A proline interrupts one strand of the target, a TonB C-terminal domain-containing protein from Bacteroidales. It is an unusual resident for a strand, because its ring leaves no backbone NH to donate a hydrogen bond.

The target sequence was: MVVEVLNVVEDNVNLEQQDILSSEDNLKSAQNLTYAPPVAIEEEEESEQQIFTVVEKMPEFPGGQAALLKFLATSIKYPVIAQENGIQGRVTVSFVVNKDGSVVDAEVVRGVDPSLDKEALRVVGIMPKWSPGEQRGKPVRVKYTVPVTFRLQ

The starting design, a minibinder of 71 residues, was: QSWRERVRELRAELEELLERVEAEGKPLNSGSIEMLKMALLMLDPDDPDAEDYIDIIREQVAKVREFRRRQ

The two are predicted to dock like this:
Amino acid sequence: MVVEVLNVVEDNVNLEQQDILSSEDNLKSAQNLTYAPPVAIEEEEESEQQIFTVVEKMPEFPGGQAALLKFLATSIKYPVIAQENGIQGRVTVSFVVNKDGSVVDAEVVRGVDPSLDKEALRVVGIMPKWSPGEQRGKPVRVKYTVPVTFRLQ
Amino acid sequence: QSWRERVRELRAELEELLERVEAEGKPLNSGSIEMLKMALLMLDPDDPDAEDYIDIIREQVAKVREFRRRQ
């Protein structure tokens, strides 16, 4: 009856959709789509590119949050130009932790100065692999945001 | 309202939400707990840069609340 309630499904129909138009049974396939409800949606596989922000288990840097913050603080090489001009601040960097734990797509979300921003991106780019985030017990891609702090003594 | 007051107000909101989420004891909340703890690290009222994180953190909190509603 009102079964569109199960519309939790997305669009698995792409299984054969392009082939339907060019195959010998295209007419019957089109009629099947018209007369029968679509097969169960397997859209979860189309979401392999999906990037999550809140998941049941967040990605974890080797050694946890304390190790992450220590890595950021100890890996920074303060740019000489910023040091000479007294430029300080926190650069906010976002990146994606992939299903295999690799860090990709680093981007400055809130910058301070081009030299500090570039250094923050470099440090994020040399991170070791993380433990990936998980949703429903499966690894997923998760967007992570960290502050990279530049302070002069 | 000064930025320090806004930061402290948001921190209080986060601390209250974190306490509630931790008290629920649900394994599905562990990701939300980590997000809230990181957000608190970003909101240092003694750091003038903390003002710039307010909107980012409010967006993250909204996503945590939405995640909890869907469970």

Each trial mutated the running best, which was initially this design. All structures and outcomes came from computational prediction, and none was confirmed by experiment.

Trial 1 combined p.Met42Asp in the binder's second helix with p.Lys63Val in its third. The starting design could not be placed reliably on the target, so its residues had no assignable contacts. Predicted binding deteriorated. Placement remained uncertain, and neither mutation could be blamed individually.

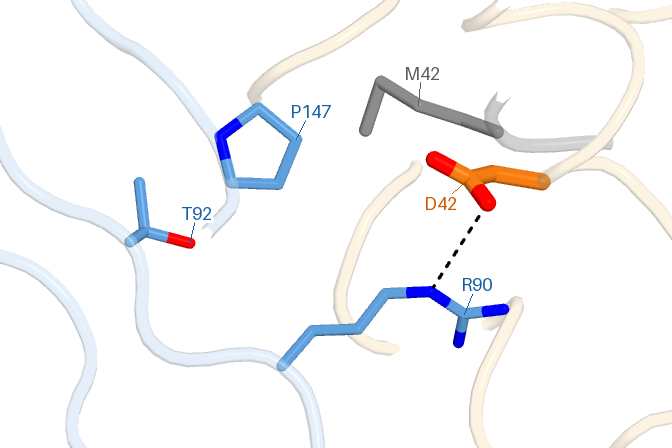
The p.Met42Asp site, with the old side chain in gray, the new one in orange, and target Arg90, Thr92 and Pro147 in blue. These views use one predicted model apiece and draw its polar contacts as dashes; the description keeps to bonds found in a majority of the models.

Trial 2 made p.Phe67Asp in the third helix, exchanging an aromatic ring with no known partners for a short acid. Set against the running best, the variant was computed to bind less well. It also lacked a dependable pose, so contacts offered no explanation.

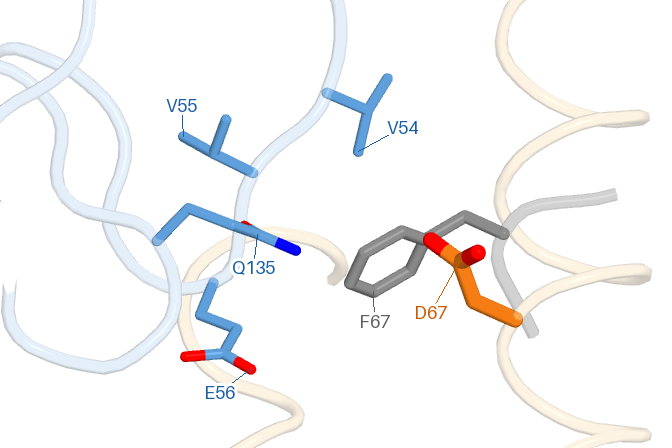
The p.Phe67Asp site, with target Val54, Val55, Glu56 and Gln135.

Trial 3 introduced p.Met35Tyr in the second helix, where the methionine's partners were likewise unknown. Modelled association was disfavored relative to the running best. The binder still had no settled position from which to infer a cause.

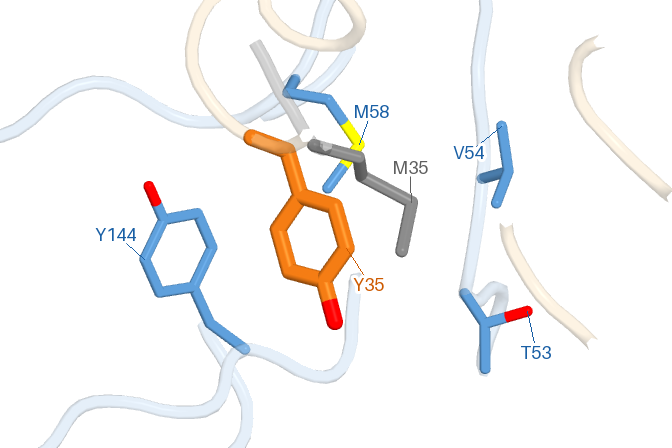
The p.Met35Tyr site, with target Thr53, Val54, Met58 and Tyr144.

Trial 4 reversed a charge in the third helix with p.Asp49Lys, again at a residue without assignable contacts. Binding, as predicted afterward, was reduced. The pose stayed unresolved, and the starting design remained the running best.

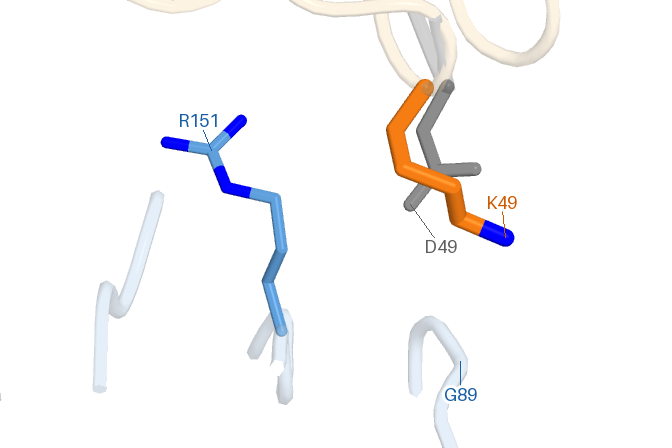
The p.Asp49Lys site, with the old binder overlaid on the new pose beside target Gly89 and Arg151.

Trial 5 paired p.Leu28Asn with p.Glu34Ser, both in the second helix and neither with established partners. Incorporating them boosted predicted affinity, and both were carried forward. A pose could now be read: binder Asn28 rested against target Glu56, while binder Ser34 contacted target Met58 and hydrogen-bonded to target Gln65. Shortening the side chain at position 34 may have let the helix approach more closely, but the two contributions were not separated.

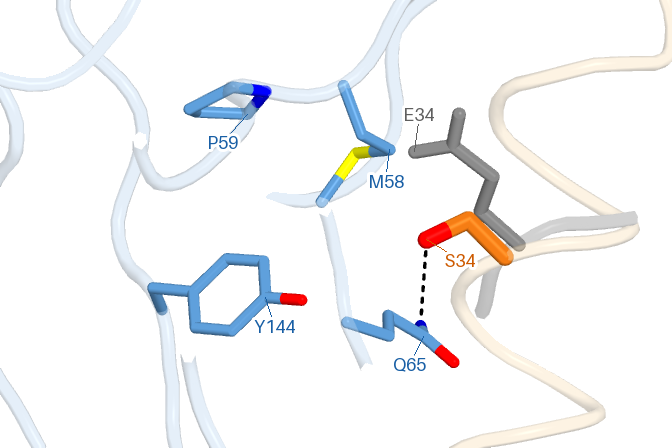
The p.Glu34Ser site, with target Met58, Pro59, Gln65 and Tyr144.

Trial 6 made p.Ser30Pro in the second helix, where the serine hydrogen-bonded to the backbone of target Glu56. The computed interface was worse than that of the running best. The binder could no longer be placed with confidence. Proline lacks a backbone NH and restricts the chain's geometry, so it may have distorted this part of the helix.

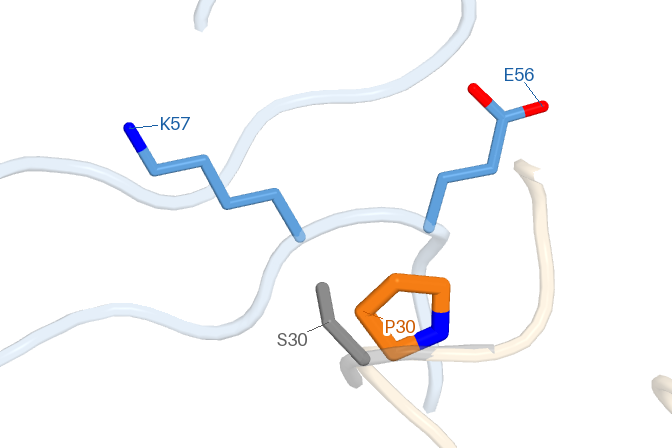
The p.Ser30Pro site, with target Glu56 and Lys57.

Trial 7 introduced p.Ser32Leu at a second-helix serine that grazed target Val54 and Val55. Predicted binding improved, and the mutation was kept. The leucine only brushed target Met58, but the binder shifted. Its Ser30 gained a hydrogen bond to target Glu60, and its Met38 met target Leu69. Meanwhile, binder Asn28 and Gly31 let go of target Glu56, and binder Ser34 left target Met58. The benefit probably came from this repositioning more than from the leucine's own contact.

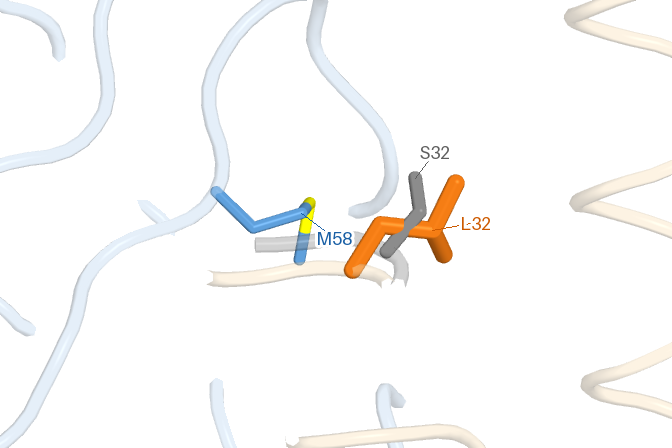
The p.Ser32Leu site, with the old binder overlaid on the new pose beside target Met58.

Trial 8 exchanged that leucine, lightly touching target Met58, for its isomer through p.Leu32Ile. Against the running best, modelled binding was far inferior. The isoleucine skimmed target Val55 and Met58, too small a difference to explain the loss. Its branching next to the backbone may have suited the helix poorly.

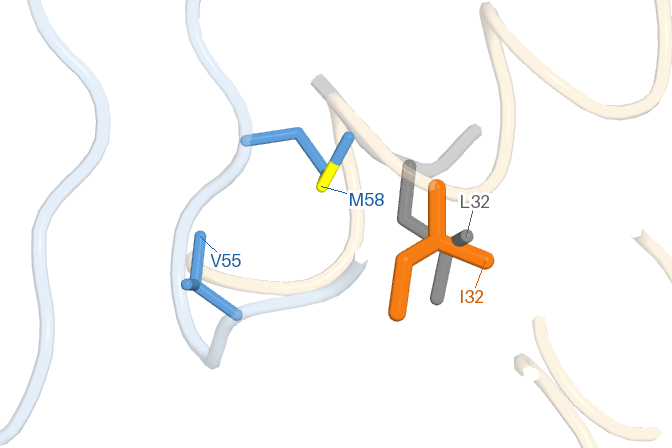
The p.Leu32Ile site, with target Val55 and Met58.

Trial 9 made p.Tyr53Ser in the third helix, where the tyrosine lay against Arg90 on a target strand. Predicted association was strongly favored over the running best, which this variant replaced. The serine hydrogen-bonded to that arginine, and binder Met35 gained packing against target Tyr144. A small polar group may have satisfied the arginine while letting the helices settle closer to the strands.

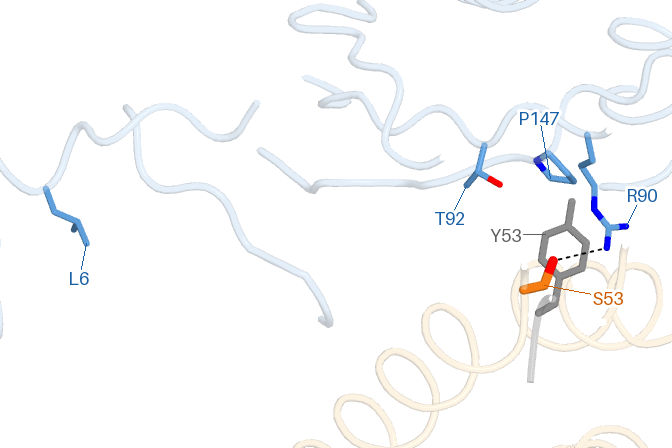
The p.Tyr53Ser site, with target Leu6, Arg90, Thr92 and Pro147.

Trial 10 introduced p.Val64Ile at a third-helix valine in marginal contact with target Val54. Computed binding was essentially unchanged, and the valine stayed. Although the pose moved, the isoleucine made the same faint contact, suggesting that the extra carbon found little to do.

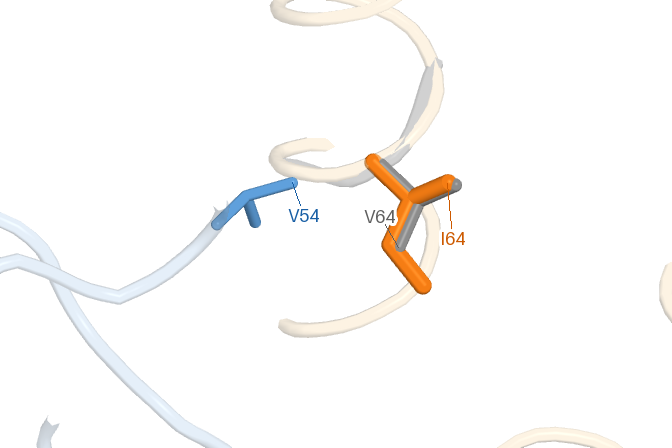
The p.Val64Ile site, with the old binder overlaid on the new pose beside target Val54.

Trial 11 made p.Met38Ser in the second helix, where the methionine nestled against target Leu68, Leu69 and Pro147, the strand proline. Incorporating it reduced expected affinity. The serine scarcely reached target Gln65, the pose shifted, and the backbone of binder Gly31 lost its hydrogen bond to target Glu60. The short polar side chain probably left a hydrophobic patch between the target's helix and strand uncovered.

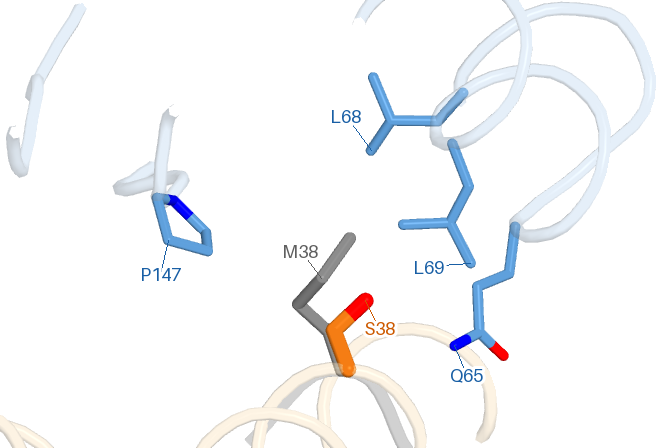
The p.Met38Ser site, with target Gln65, Leu68, Leu69 and Pro147.

Trial 12 applied p.Ser30Gly to the binder serine that now hydrogen-bonded to target Glu60. The predicted interface was about equal to that of the running best, so the serine remained. Glycine made only glancing contact with the glutamate. The hydroxyl therefore seemed dispensable in this pose, consistent with proline's earlier cost arising from its ring.

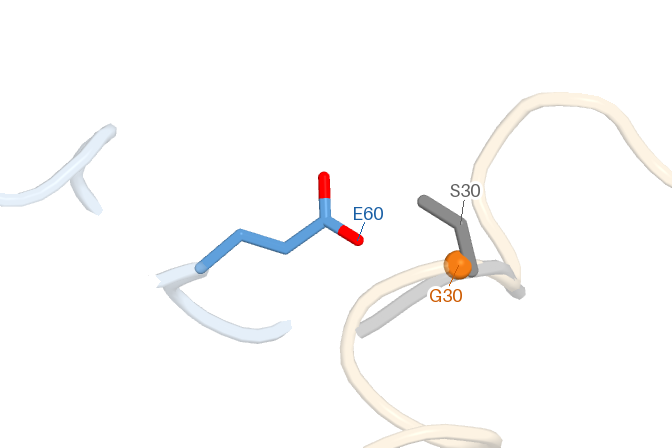
The p.Ser30Gly site, with target Glu60.

Trial 13 introduced p.Phe67Leu in the third helix, whose phenylalanine now lay across target loop residues Val54, Val55 and Glu56. Modelled binding deteriorated. Leucine kept those partners, and binder Lys63 gained contact with target Val54, but the pose moved. Binder Asn28 left target Lys57, binder Gly31 lost its bond to target Glu60, and binder Asp47 lost its salt bridge to target Arg151. The smaller side chain may have reached the loop at the expense of contacts elsewhere.

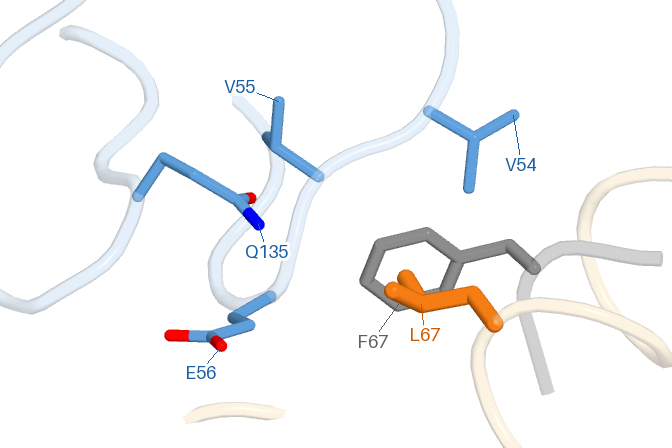
The p.Phe67Leu site, with target Val54, Val55, Glu56 and Gln135.

Trial 14 made p.Phe67Ile at the same loop-facing ring. Compared with the running best, its predicted binding was inferior. Again the loop contacts survived, the pose shifted, and binder Lys63 met target Val54. The same bonds from binder Gly31 and Asp47 disappeared, as did the packing of binder Met35 against target Tyr144. Both aliphatic replacements suggested that the ring's size and shape mattered beyond its hydrophobicity.

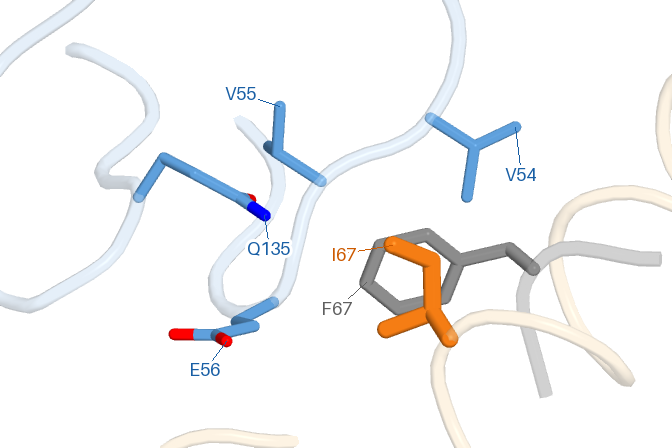
The p.Phe67Ile site, with target Val54, Val55, Glu56 and Gln135.

Trial 15 introduced p.Met38Tyr at the methionine covering target Leu68, Leu69 and Pro147. Computed association was favored over the running best, and the mutation was carried forward. Tyrosine retained those partners, added target Gln65, Leu72 and Val146, and hydrogen-bonded to the backbone of target Pro147. As the pose adjusted, binder Gly31 lost its bond to target Glu60, while binder Ser34 gained one and packed against target Glu60 and Gly64. The progression from serine through methionine to tyrosine suggested that this patch rewarded fuller coverage, perhaps helped by the ring's hydroxyl.

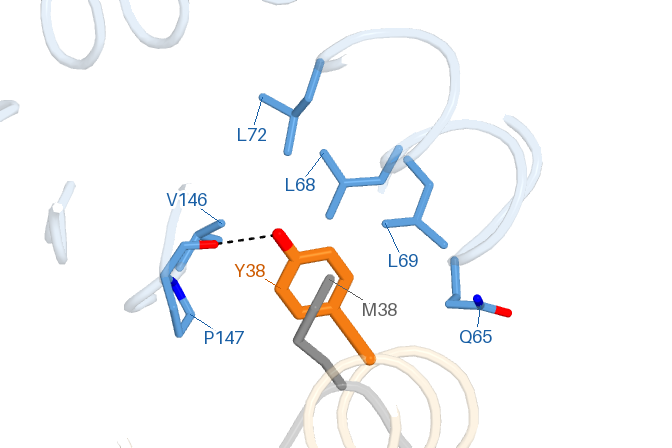
The p.Met38Tyr site, with target Gln65, Leu68, Leu69, Leu72, Val146 and Pro147.

Trial 16 made p.Ser34Val at the second-helix serine that hydrogen-bonded to target Glu60 and sat against target Glu60, Gly64 and Gln65. Predicted binding was sharply reduced, and no reliable pose remained. Valine is bulkier and has no hydroxyl. Together with the uncertain placement of the designs carrying glutamate here, this suggested a tight space suited to a small polar residue.

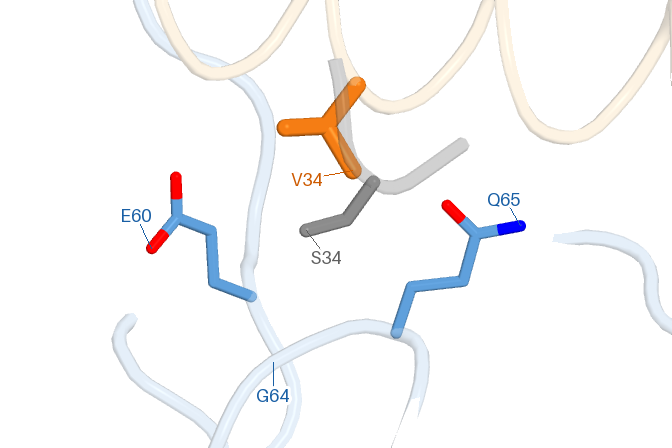
The p.Ser34Val site, with target Glu60, Gly64 and Gln65.

The overall best was the design from trial 15, carrying p.Leu28Asn, p.Ser32Leu, p.Glu34Ser, p.Met38Tyr and p.Tyr53Ser. Its interface was confidently modelled, and its predicted binding was far better than that of the start.

Its sequence was: QSWRERVRELRAELEELLERVEAEGKPNNSGLISMLKYALLMLDPDDPDAEDSIDIIREQVAKVREFRRRQ

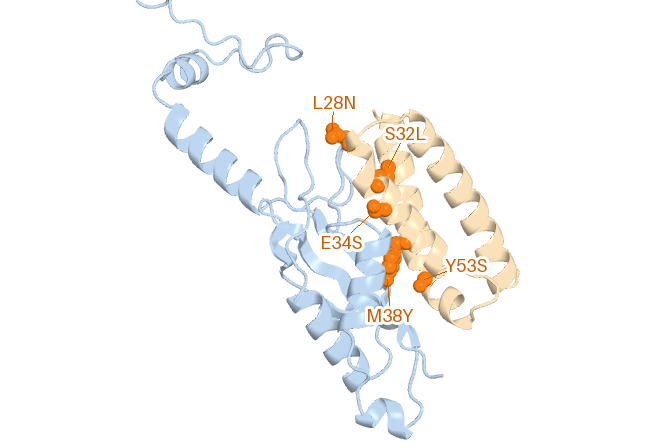
The whole final complex, with the target in pale blue, the binder in pale orange, and side chains that differ from the start as orange spheres.

The predictions favored a binder with two aromatic anchors: Tyr38 on the hydrophobic patch around target Leu68, Leu69 and Pro147, and Phe67 on the target loop from Val54 to Glu56. They also favored small hydrogen-bonding side chains, with binder Ser34 facing target Glu60 and binder Ser53 facing target Arg90. Leucine was preferred at binder position 32 despite little direct contact, while position 30 tolerated glycine and position 64 isoleucine.

Other contacts in the final model were less directly tested. Binder Met35, Leu41, Met42 and Ile56 supplied nonpolar packing, and binder Gln60 bonded to the backbone of target Thr145. Binder aspartates formed salt bridges with target arginines: Asp47 with Arg90 and Arg151, Asp49 with Arg151, and Asp52 with Arg110. On the binder, the predictions argued against proline at 30, isoleucine at 32, valine at 34, serine at 38, tyrosine at 53 and nonaromatic replacements at 67, as well as tyrosine at 35 and lysine at 49 in the starting background.